Minibinder design against a PqqD family protein

The target was a PqqD family protein from an Altiarchaeales archaeon, possibly a single domain of it.

Target sequence: MEIKNYLRPVESENSFKLKRDHDVVIAEIHDIEGLRNAIEIVPGDVIAFHMDNRNDFAAWIESIVGCNTLGKALQEIQLNSEDIESTRRKLVEVLDLSISLMKEVLGETKD

Starting binder sequence: DKKLIKKVIKAAKKVVKRKKKEYKKENPGNEELIEKYNKFIDEVAKFQLEQFFKDYFKYLKKKQ

Co-folded model of the target and the binder:
């Protein structure tokens, strides 16, 4: 039985362009694990850029990766501009938990 | 089919239990923070199970 594998990488044209601002792309992210790892290490202004009256992480997960429920979970996280590190932690925890669940589900659906 | 559903729910509960245990170990004595995390992780797990069931029902429809 084959269930959609949300952990598969996307093509380069669909990659997430990680930005410091509109003109500065610092990385291209191809899968959910790559996004999680990038969010853990990037400067806080990168997180703030992608969450300026929007949530680019949630949008990419929902529209490109196609995991609507993870996208909704990410969308509920609001930027705390006074404590960007708390926002970073929430983002990483949602992604970590979702990745762990996706891996366990994939393991159970391989028959 | 019911066997697969039970396995997936069990797997999700296992991940949730592990994550809660790890968080408590990393934040000992902070009961308010631990409770907030526990509620948060339960909600995320609920969302992921809902996605699995949506995909599973879609798969079943294609099979017929």
């Amino acid at each position: 039985m084959e269930i959609k594998n949300y952990l598969r990488p996307v093509e380069s044209e669909n990659s997430f362009k990680l930005k410091r601002d509109h003109d500065v792309v610092i990385a291209e992210i191809h899968d959910i694990e790559g996004l999680r790892n990038a969010i853990e290490i990037v400067p806080g202004d990168v997180i703030a850029f992608h969450m300026d009256n929007r949530n680019d992480f949630a949008a990419w997960i929902e529209s490109i990766v196609g995991c609507n429920t993870l996208g909704k979970a990410l969308q509920e996280i609001q930027l705390n501009s006074e404590d960007i590190e708390s926002t970073r932690r929430k983002l990483v925890e949602v992604l970590d938990l979702s990745i762990s669940l996706m891996k366990e589900v994939l393991g159970e659906t391989k028959d | 089919d019911k066997k697969l559903i039970k396995k997936v729910i069990k797997a999700a509960k296992k991940v949730v239990k592990r994550k809660k245990k790890e968080y408590k170990k990393e934040n000992p004595g902070n009961e308010e923070l631990i409770e907030k995390y526990n509620k948060f992780i339960d909600e995320v797990a609920k969302f992921q199970l809902e996605q699995f069931f949506k995909d599973y029902f879609k798969y079943l429809k294609k099979k017929q």

All structures and effects on binding described here were computed, and none was tested by experiment.

The first step, Lys19→Phe in the binder's first helix, was favored by the calculation. The starting binder could not be placed reliably on the target, whereas Phe19 now lay against target Asp96, Leu97 and Ser100. A rigid ring can cover a leucine and its helical neighbors, which probably gave the binder an anchor. This variant became the working design.

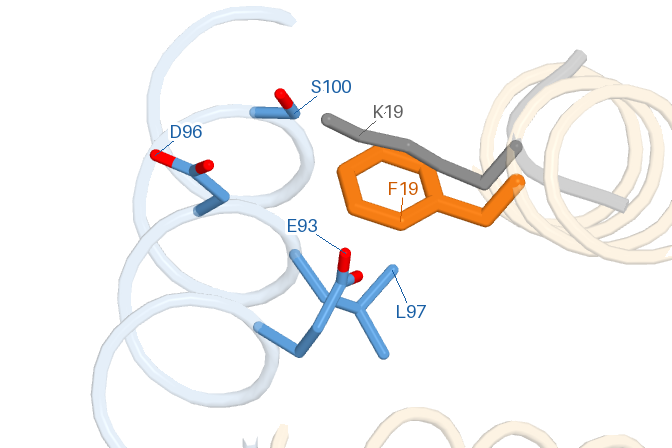
Lys19→Phe beside target Glu93, Asp96, Leu97 and Ser100, with the old side chain gray, the new one orange and target residues blue. Here and below, any dashes link polar atoms that lie close in one sampled model; the text follows the consensus of the predictions, so the two can differ.

Lys7→Leu, in the same helix, left predicted affinity essentially unchanged. Lys7 had rested against target Glu108, which leucine only grazed, while binder Val8 picked up contact with target Val105. The positive charge seemed dispensable here, but the swap offered no gain and was not kept.

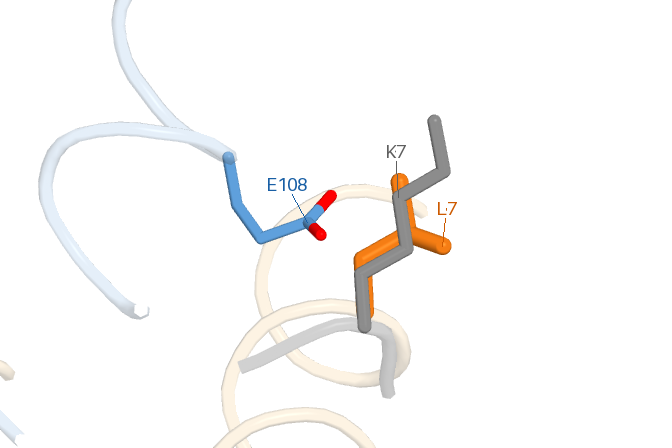
Lys7→Leu near target Glu108.

With Leu4→Met and Gln48→Met together, predicted affinity rose sharply. In the second helix, Gln48 had hydrogen-bonded to target Ser98 and touched Leu101. Met48 gave up that bond but reached target Cys67, Leu70 and Met102 as well as Ser98 and Leu101, a largely nonpolar pocket suited to a flexible, hydrophobic side chain. In the first helix, Met4 kept contact with target Thr109 and traded Glu108 for Ile3. This step alone could not apportion the credit, and both swaps entered the working design.

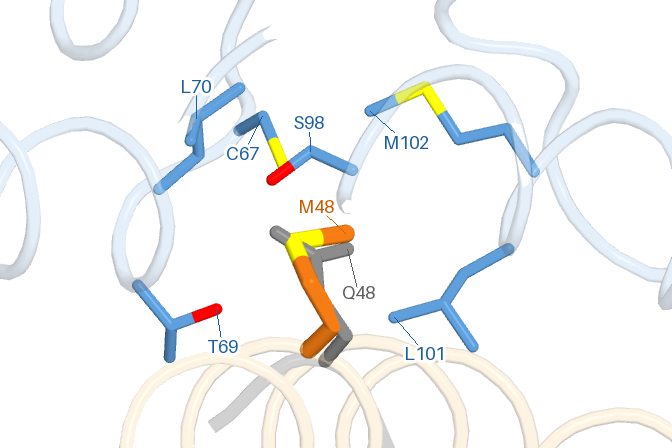
Gln48→Met among target Cys67, Thr69, Leu70, Ser98, Leu101 and Met102.

Ala12→Leu, in the first helix, was expected to give a much weaker binder. Ala12 had only brushed target Leu101, and with leucine the model no longer settled on a reliable binding position. The gap there may have been too narrow for a side chain as long as leucine. Alanine stayed.

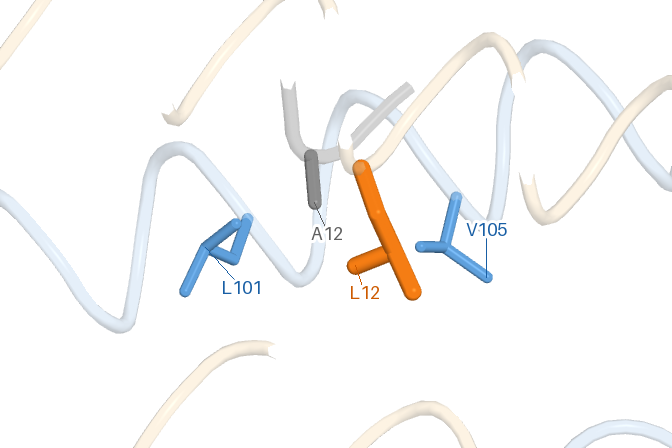
Ala12→Leu near target Leu101 and Val105.

The first-helix pair Arg18→Glu and Phe19→Tyr was strongly disfavored by the calculation. Arg18 had lightly touched target Ser100, and Glu18 found no lasting partner. Tyr19 stayed against target Leu97 and Ser100 and added hydrogen bonds to Ser100 and the Asp96 backbone. Those bonds may not have repaid the cost of taking a hydroxyl out of water, or Glu18 may have been repelled by this acidic face of the target. Neither swap was kept.

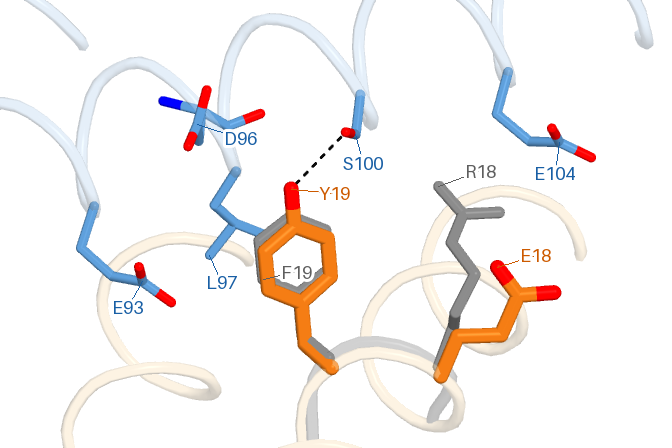
Phe19→Tyr and Arg18→Glu with target Glu93, Asp96, Leu97, Ser100 and Glu104.

Next came Glu22→Arg and Phe47→Ile, which together were predicted to be advantageous. Glu22, in the first helix, had made no persistent contact, but Arg22 formed a salt bridge with target Glu93. In the second helix, Ile47 preserved the backbone hydrogen bond to target Thr69 and the contacts with Thr69 and Ala73, while dropping the one with Glu76. Binder Glu43 also ceased to sit close to that like-charged glutamate. Better charge matching was a plausible explanation, though neither swap was isolated. Both were carried forward.

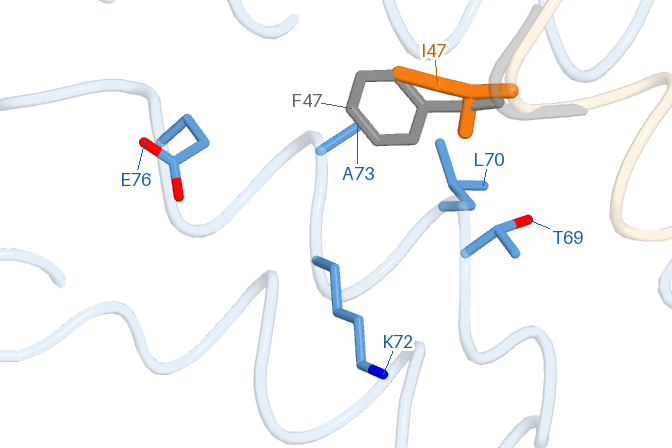
Phe47→Ile beside target Thr69, Leu70, Lys72, Ala73 and Glu76.

Predicted affinity fell steeply with Ile41→Tyr and Asp55→Thr, both in the second helix. Tyr41 retained isoleucine's contact with target Leu97 and added a hydrogen bond to Glu93. Asp55 had leaned on target Lys4 and Tyr6 and hydrogen-bonded to the latter, whereas Thr55 hardly reached Tyr6. Losing an acid beside the target's lysine could have mattered, as could the bulk of Tyr41. The pair was dropped.

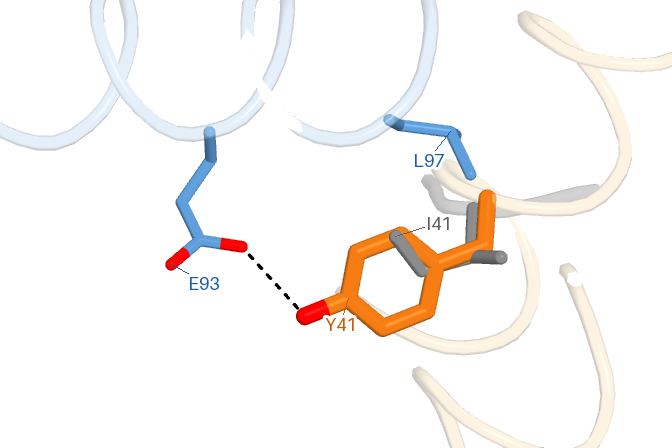
Ile41→Tyr near target Glu93 and Leu97.

The swap Lys7→Thr was predicted to be tolerated, without benefit. In the working design, Lys7 now only skimmed target Glu108 and Thr109, and threonine settled against Glu108. With lysine, leucine and threonine all faring alike, this first-helix position appeared to be peripheral. Lysine was retained.

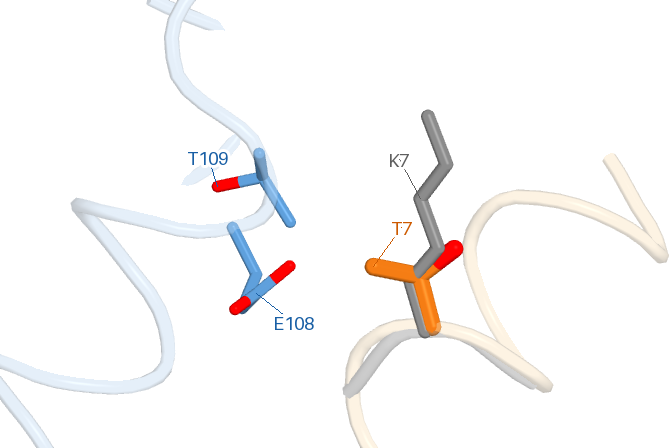
Lys7→Thr beside target Glu108 and Thr109.

Ala12→Val in the first helix, combined with Ile41→Val in the second, made little difference to predicted affinity. Val12 made fuller contact with target Leu101 than alanine had, and Val41 still met target Leu97. Position 12 thus seemed to have room for valine though not leucine, although the smaller residue at 41 may have helped accommodate it. The working design did not change.

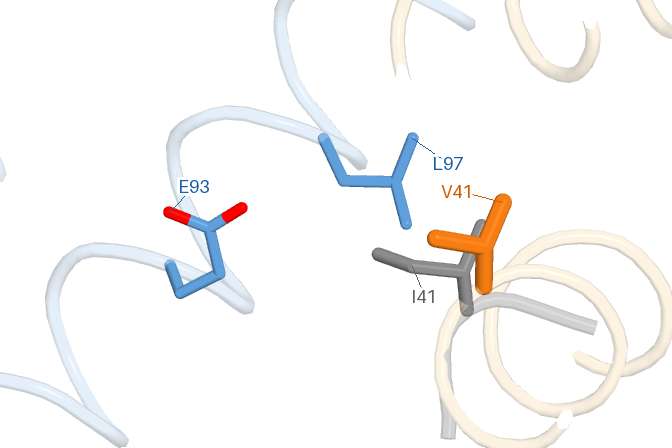
Ile41→Val near target Glu93 and Leu97.

Met4→Phe with Arg22→Glu, both in the first helix, was predicted to be highly damaging. Phe4 touched the same target residues as methionine, Glu2, Ile3 and Thr109, while Glu22 lost the salt bridge to target Glu93. The charge reversal was the more visible defect, but a stiff ring at position 4 could also have contributed. Both swaps were discarded.

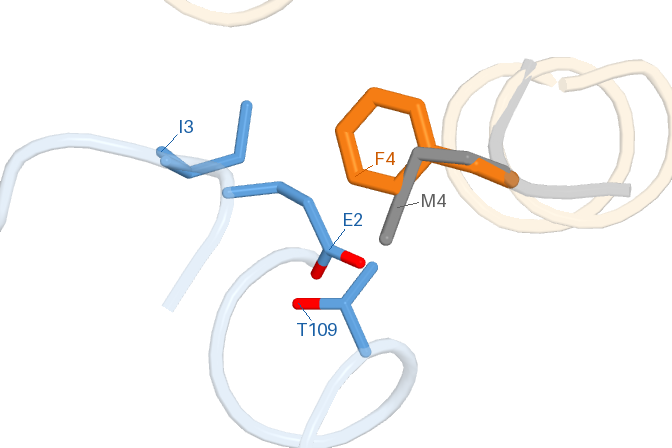
Met4→Phe beside target Glu2, Ile3 and Thr109.

A second-helix variant carrying Ala45→Arg and Phe52→Val was expected to be a far weaker binder. Phe52 had covered target Leu101, Met102 and Val105, but valine made only glancing contact with Ile3 and Val105. Arg45 grazed target Leu101, where alanine had grazed both Leu97 and Leu101. Shrinking the ring probably left a hydrophobic patch uncovered, and a long charged residue beside those leucines may have added to the cost. The variant was set aside.

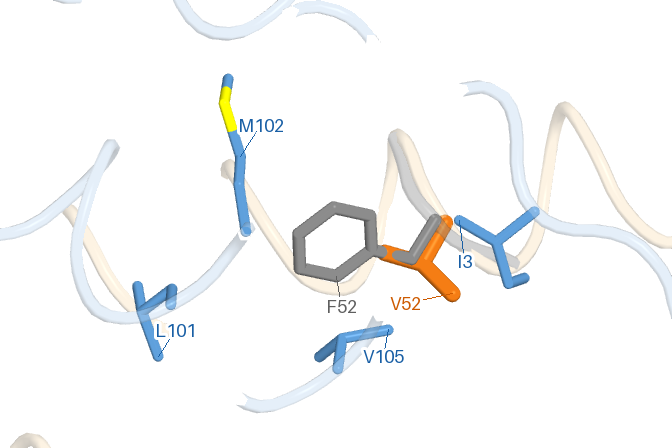
Phe52→Val with target Ile3, Leu101, Met102 and Val105.

The calculation was indifferent to Ile47→Leu and Tyr56→Leu, also in the second helix. Leu47 kept the hydrogen bond to target Thr69, as a bond made by the backbone could, and still touched Ala73. Leu56 met target Met1 where tyrosine had met Glu2. Binder Gln51 lost its contact with target Cys67 and a hydrogen bond to Thr69, perhaps offset by new contacts near the start of the target chain. Neither swap was adopted.

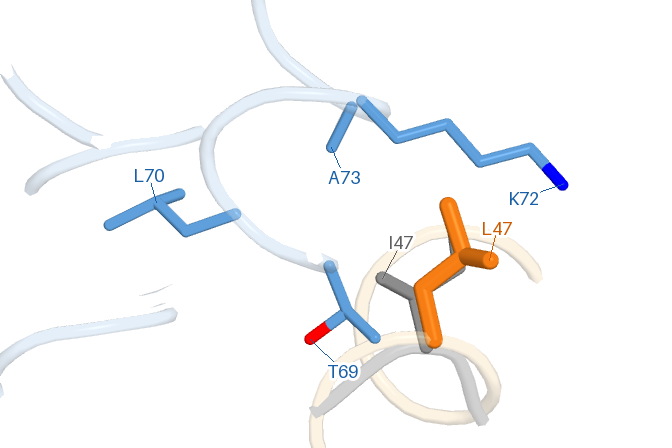
Ile47→Leu beside target Thr69, Leu70, Lys72 and Ala73.

Val15→Phe, in the middle of the first helix, caused a large fall in predicted affinity. Valine had nestled against target Ser100, Leu101 and Glu104. With phenylalanine the binder shifted, and the ring lay on target Asp96, Leu97 and Ser100, the patch that Phe19 had occupied. Binder Val8 and Ala11 came away from target Val105, and binder Arg22 ended up near the like-charged target Arg89, although Lys7 gained a salt bridge to target Glu108. The ring was apparently too large for the original site, so valine stayed.

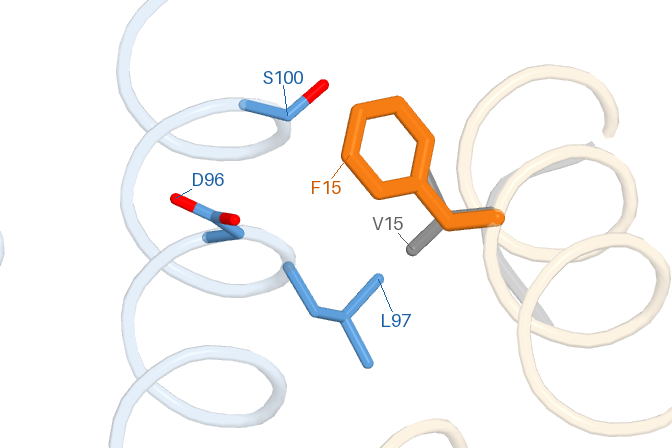
Val15→Phe with target Asp96, Leu97 and Ser100, the old binder laid onto the new pose.

Val8→Ile in the first helix and Tyr59→Phe in the second were predicted to be neutral as a pair. Ile8 touched target Val105 just as valine had, and Phe59 kept target Met1 but let go of Glu2. These conservative swaps mostly reshuffled contacts around the target's N-terminal loop, and they were not carried forward.

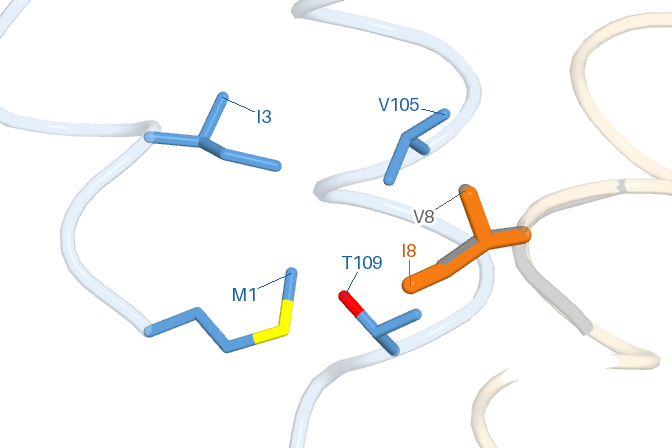
Val8→Ile near target Met1, Ile3, Val105 and Thr109.

The calculation heavily disfavored the second-helix swaps Phe52→Asn and Lys54→Arg. Asn52 lost target Leu101 and Met102 and scarcely reached Val105, while Arg54 gave up only a faint contact with target Asn68. Since the change at 54 preserved the charge, the small polar residue facing a hydrophobic patch was the likelier cause. This agreed with the valine variant, although position 52 was never changed alone. Neither swap was retained.

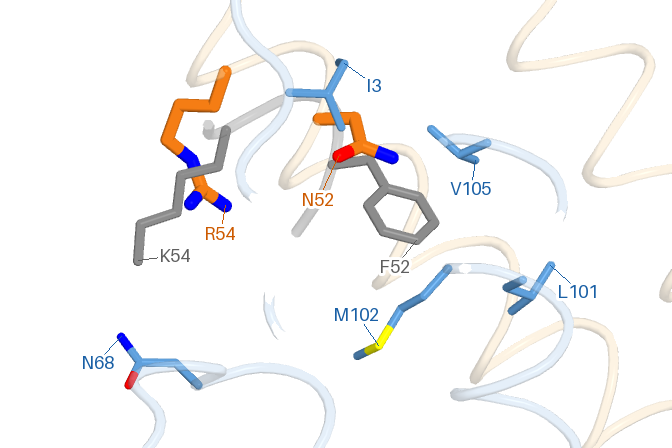
Phe52→Asn and Lys54→Arg with target Ile3, Asn68, Leu101, Met102 and Val105.

Phe19→Asn together with Ile41→Phe lowered predicted affinity greatly. Phe19 by now spanned target Glu93, Asp96, Leu97 and Ser100, of which asparagine reached only Leu97. Across in the second helix, Phe41 touched target Glu93 and Leu97, but binder Tyr37 lost its hydrogen bond to Glu93. The smaller footprint at 19 and crowding at 41 could each have contributed, and the working design stayed as it was.

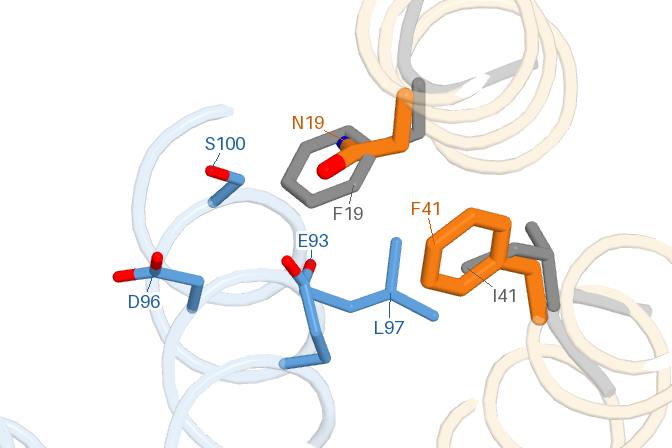
Phe19→Asn and Ile41→Phe beside target Glu93, Asp96, Leu97 and Ser100.

Met48→Tyr and Gln51→Asn, a turn apart in the second helix, were predicted to be severely damaging. Tyr48 touched target Thr69, Leu101 and Met102 but no longer Cys67, Leu70 or Ser98, suggesting that the ring could not follow methionine into the pocket. Gln51 had lain against target Cys67 and hydrogen-bonded to Tyr6, Thr69 and the backbone of Asn68 and Thr69. Asparagine, shorter by one carbon, held only a bond to Thr69. With both sites disturbed, neither swap could take the blame alone, and both were dropped.

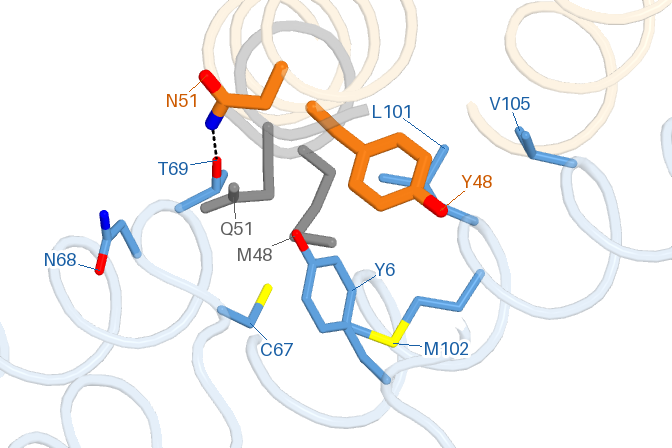
Met48→Tyr and Gln51→Asn among target Tyr6, Cys67, Asn68, Thr69, Leu101, Met102 and Val105.

Met48→Gln, which restored the starting residue, was expected to give a weaker binder. Glutamine touched only target Leu101, losing Cys67, Leu70, Ser98 and Met102. The two side chains are similar in length, so the pocket probably preferred methionine's nonpolar tip to an amide. This single swap showed that Met48 contributed to the predicted affinity in its own right, and methionine stayed.

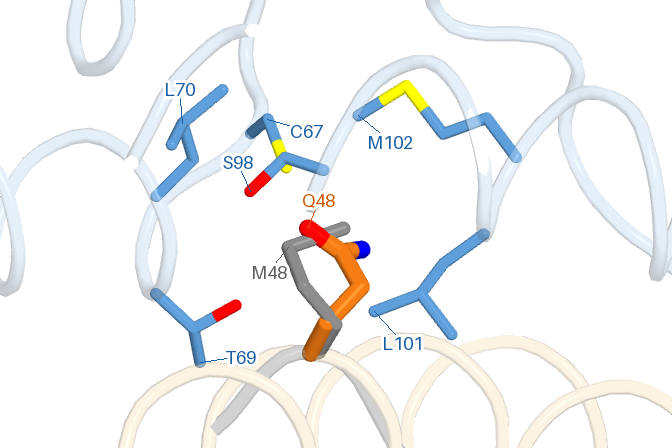
Met48→Gln among target Cys67, Thr69, Leu70, Ser98, Leu101 and Met102.

Met4→Gln, near the start of the first helix, was disfavored by the calculation. Methionine had rested on target Glu2, Ile3 and Thr109, whereas glutamine met only Met1. A polar amide was presumably a poorer partner for the target's isoleucine, and the swap was not kept.

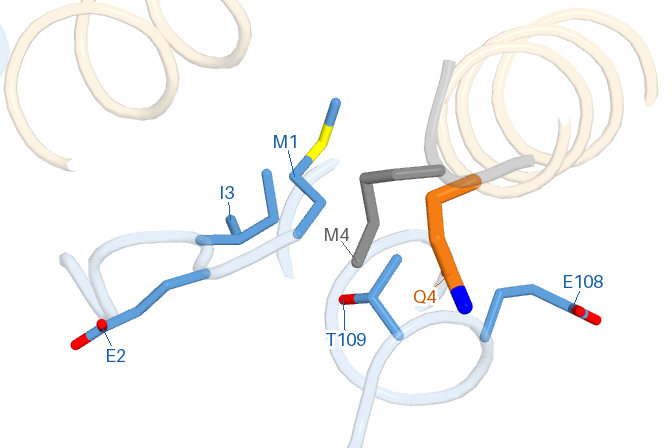
Met4→Gln near target Met1, Glu2, Ile3, Glu108 and Thr109.

The best design overall carried Leu4→Met, Lys19→Phe, Glu22→Arg, Phe47→Ile and Gln48→Met. It was expected to be a much stronger binder than the starting sequence, and its interface was modeled with confidence.

Final binder sequence: DKKMIKKVIKAAKKVVKRFKKRYKKENPGNEELIEKYNKFIDEVAKIMLEQFFKDYFKYLKKKQ

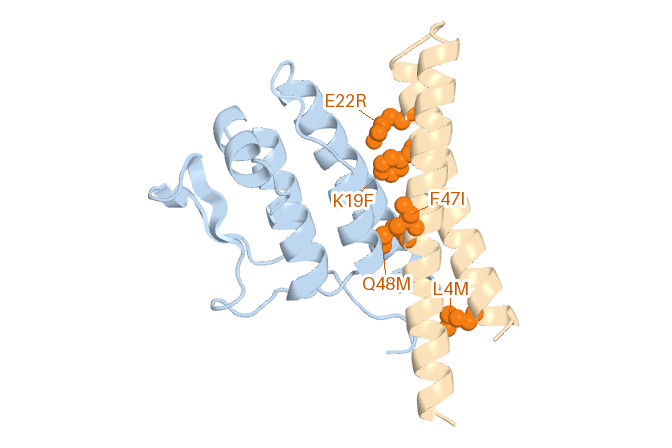
The final complex, with the target pale blue, the binder pale orange and side chains that differ from the start shown as orange spheres.

The predictions favored a binder whose two helices covered the target's hydrophobic strip of Leu97, Leu101, Met102 and Val105. Single swaps supported a flexible nonpolar residue at binder position 48, reaching toward target Cys67 and Leu70, as well as phenylalanine at 19 over Leu97 and methionine at 4 beside Ile3. Paired swaps suggested keeping a large hydrophobic ring at 52 and polar partners around the rim: Arg22 for target Glu93, the full reach of Gln51 for Tyr6 and the backbone of Asn68 and Thr69, and Asp55 for Lys4 and Tyr6.

The calculation preferred compact side chains at binder positions 12 and 15, and probably an aliphatic one at 41, while position 7 was permissive and 8, 47, 56 and 59 accepted other nonpolar residues. It argued against bulk at the close-fitting sites and polar replacements for the hydrophobic anchors, and less directly against acidic residues facing target Glu93 and Asp96.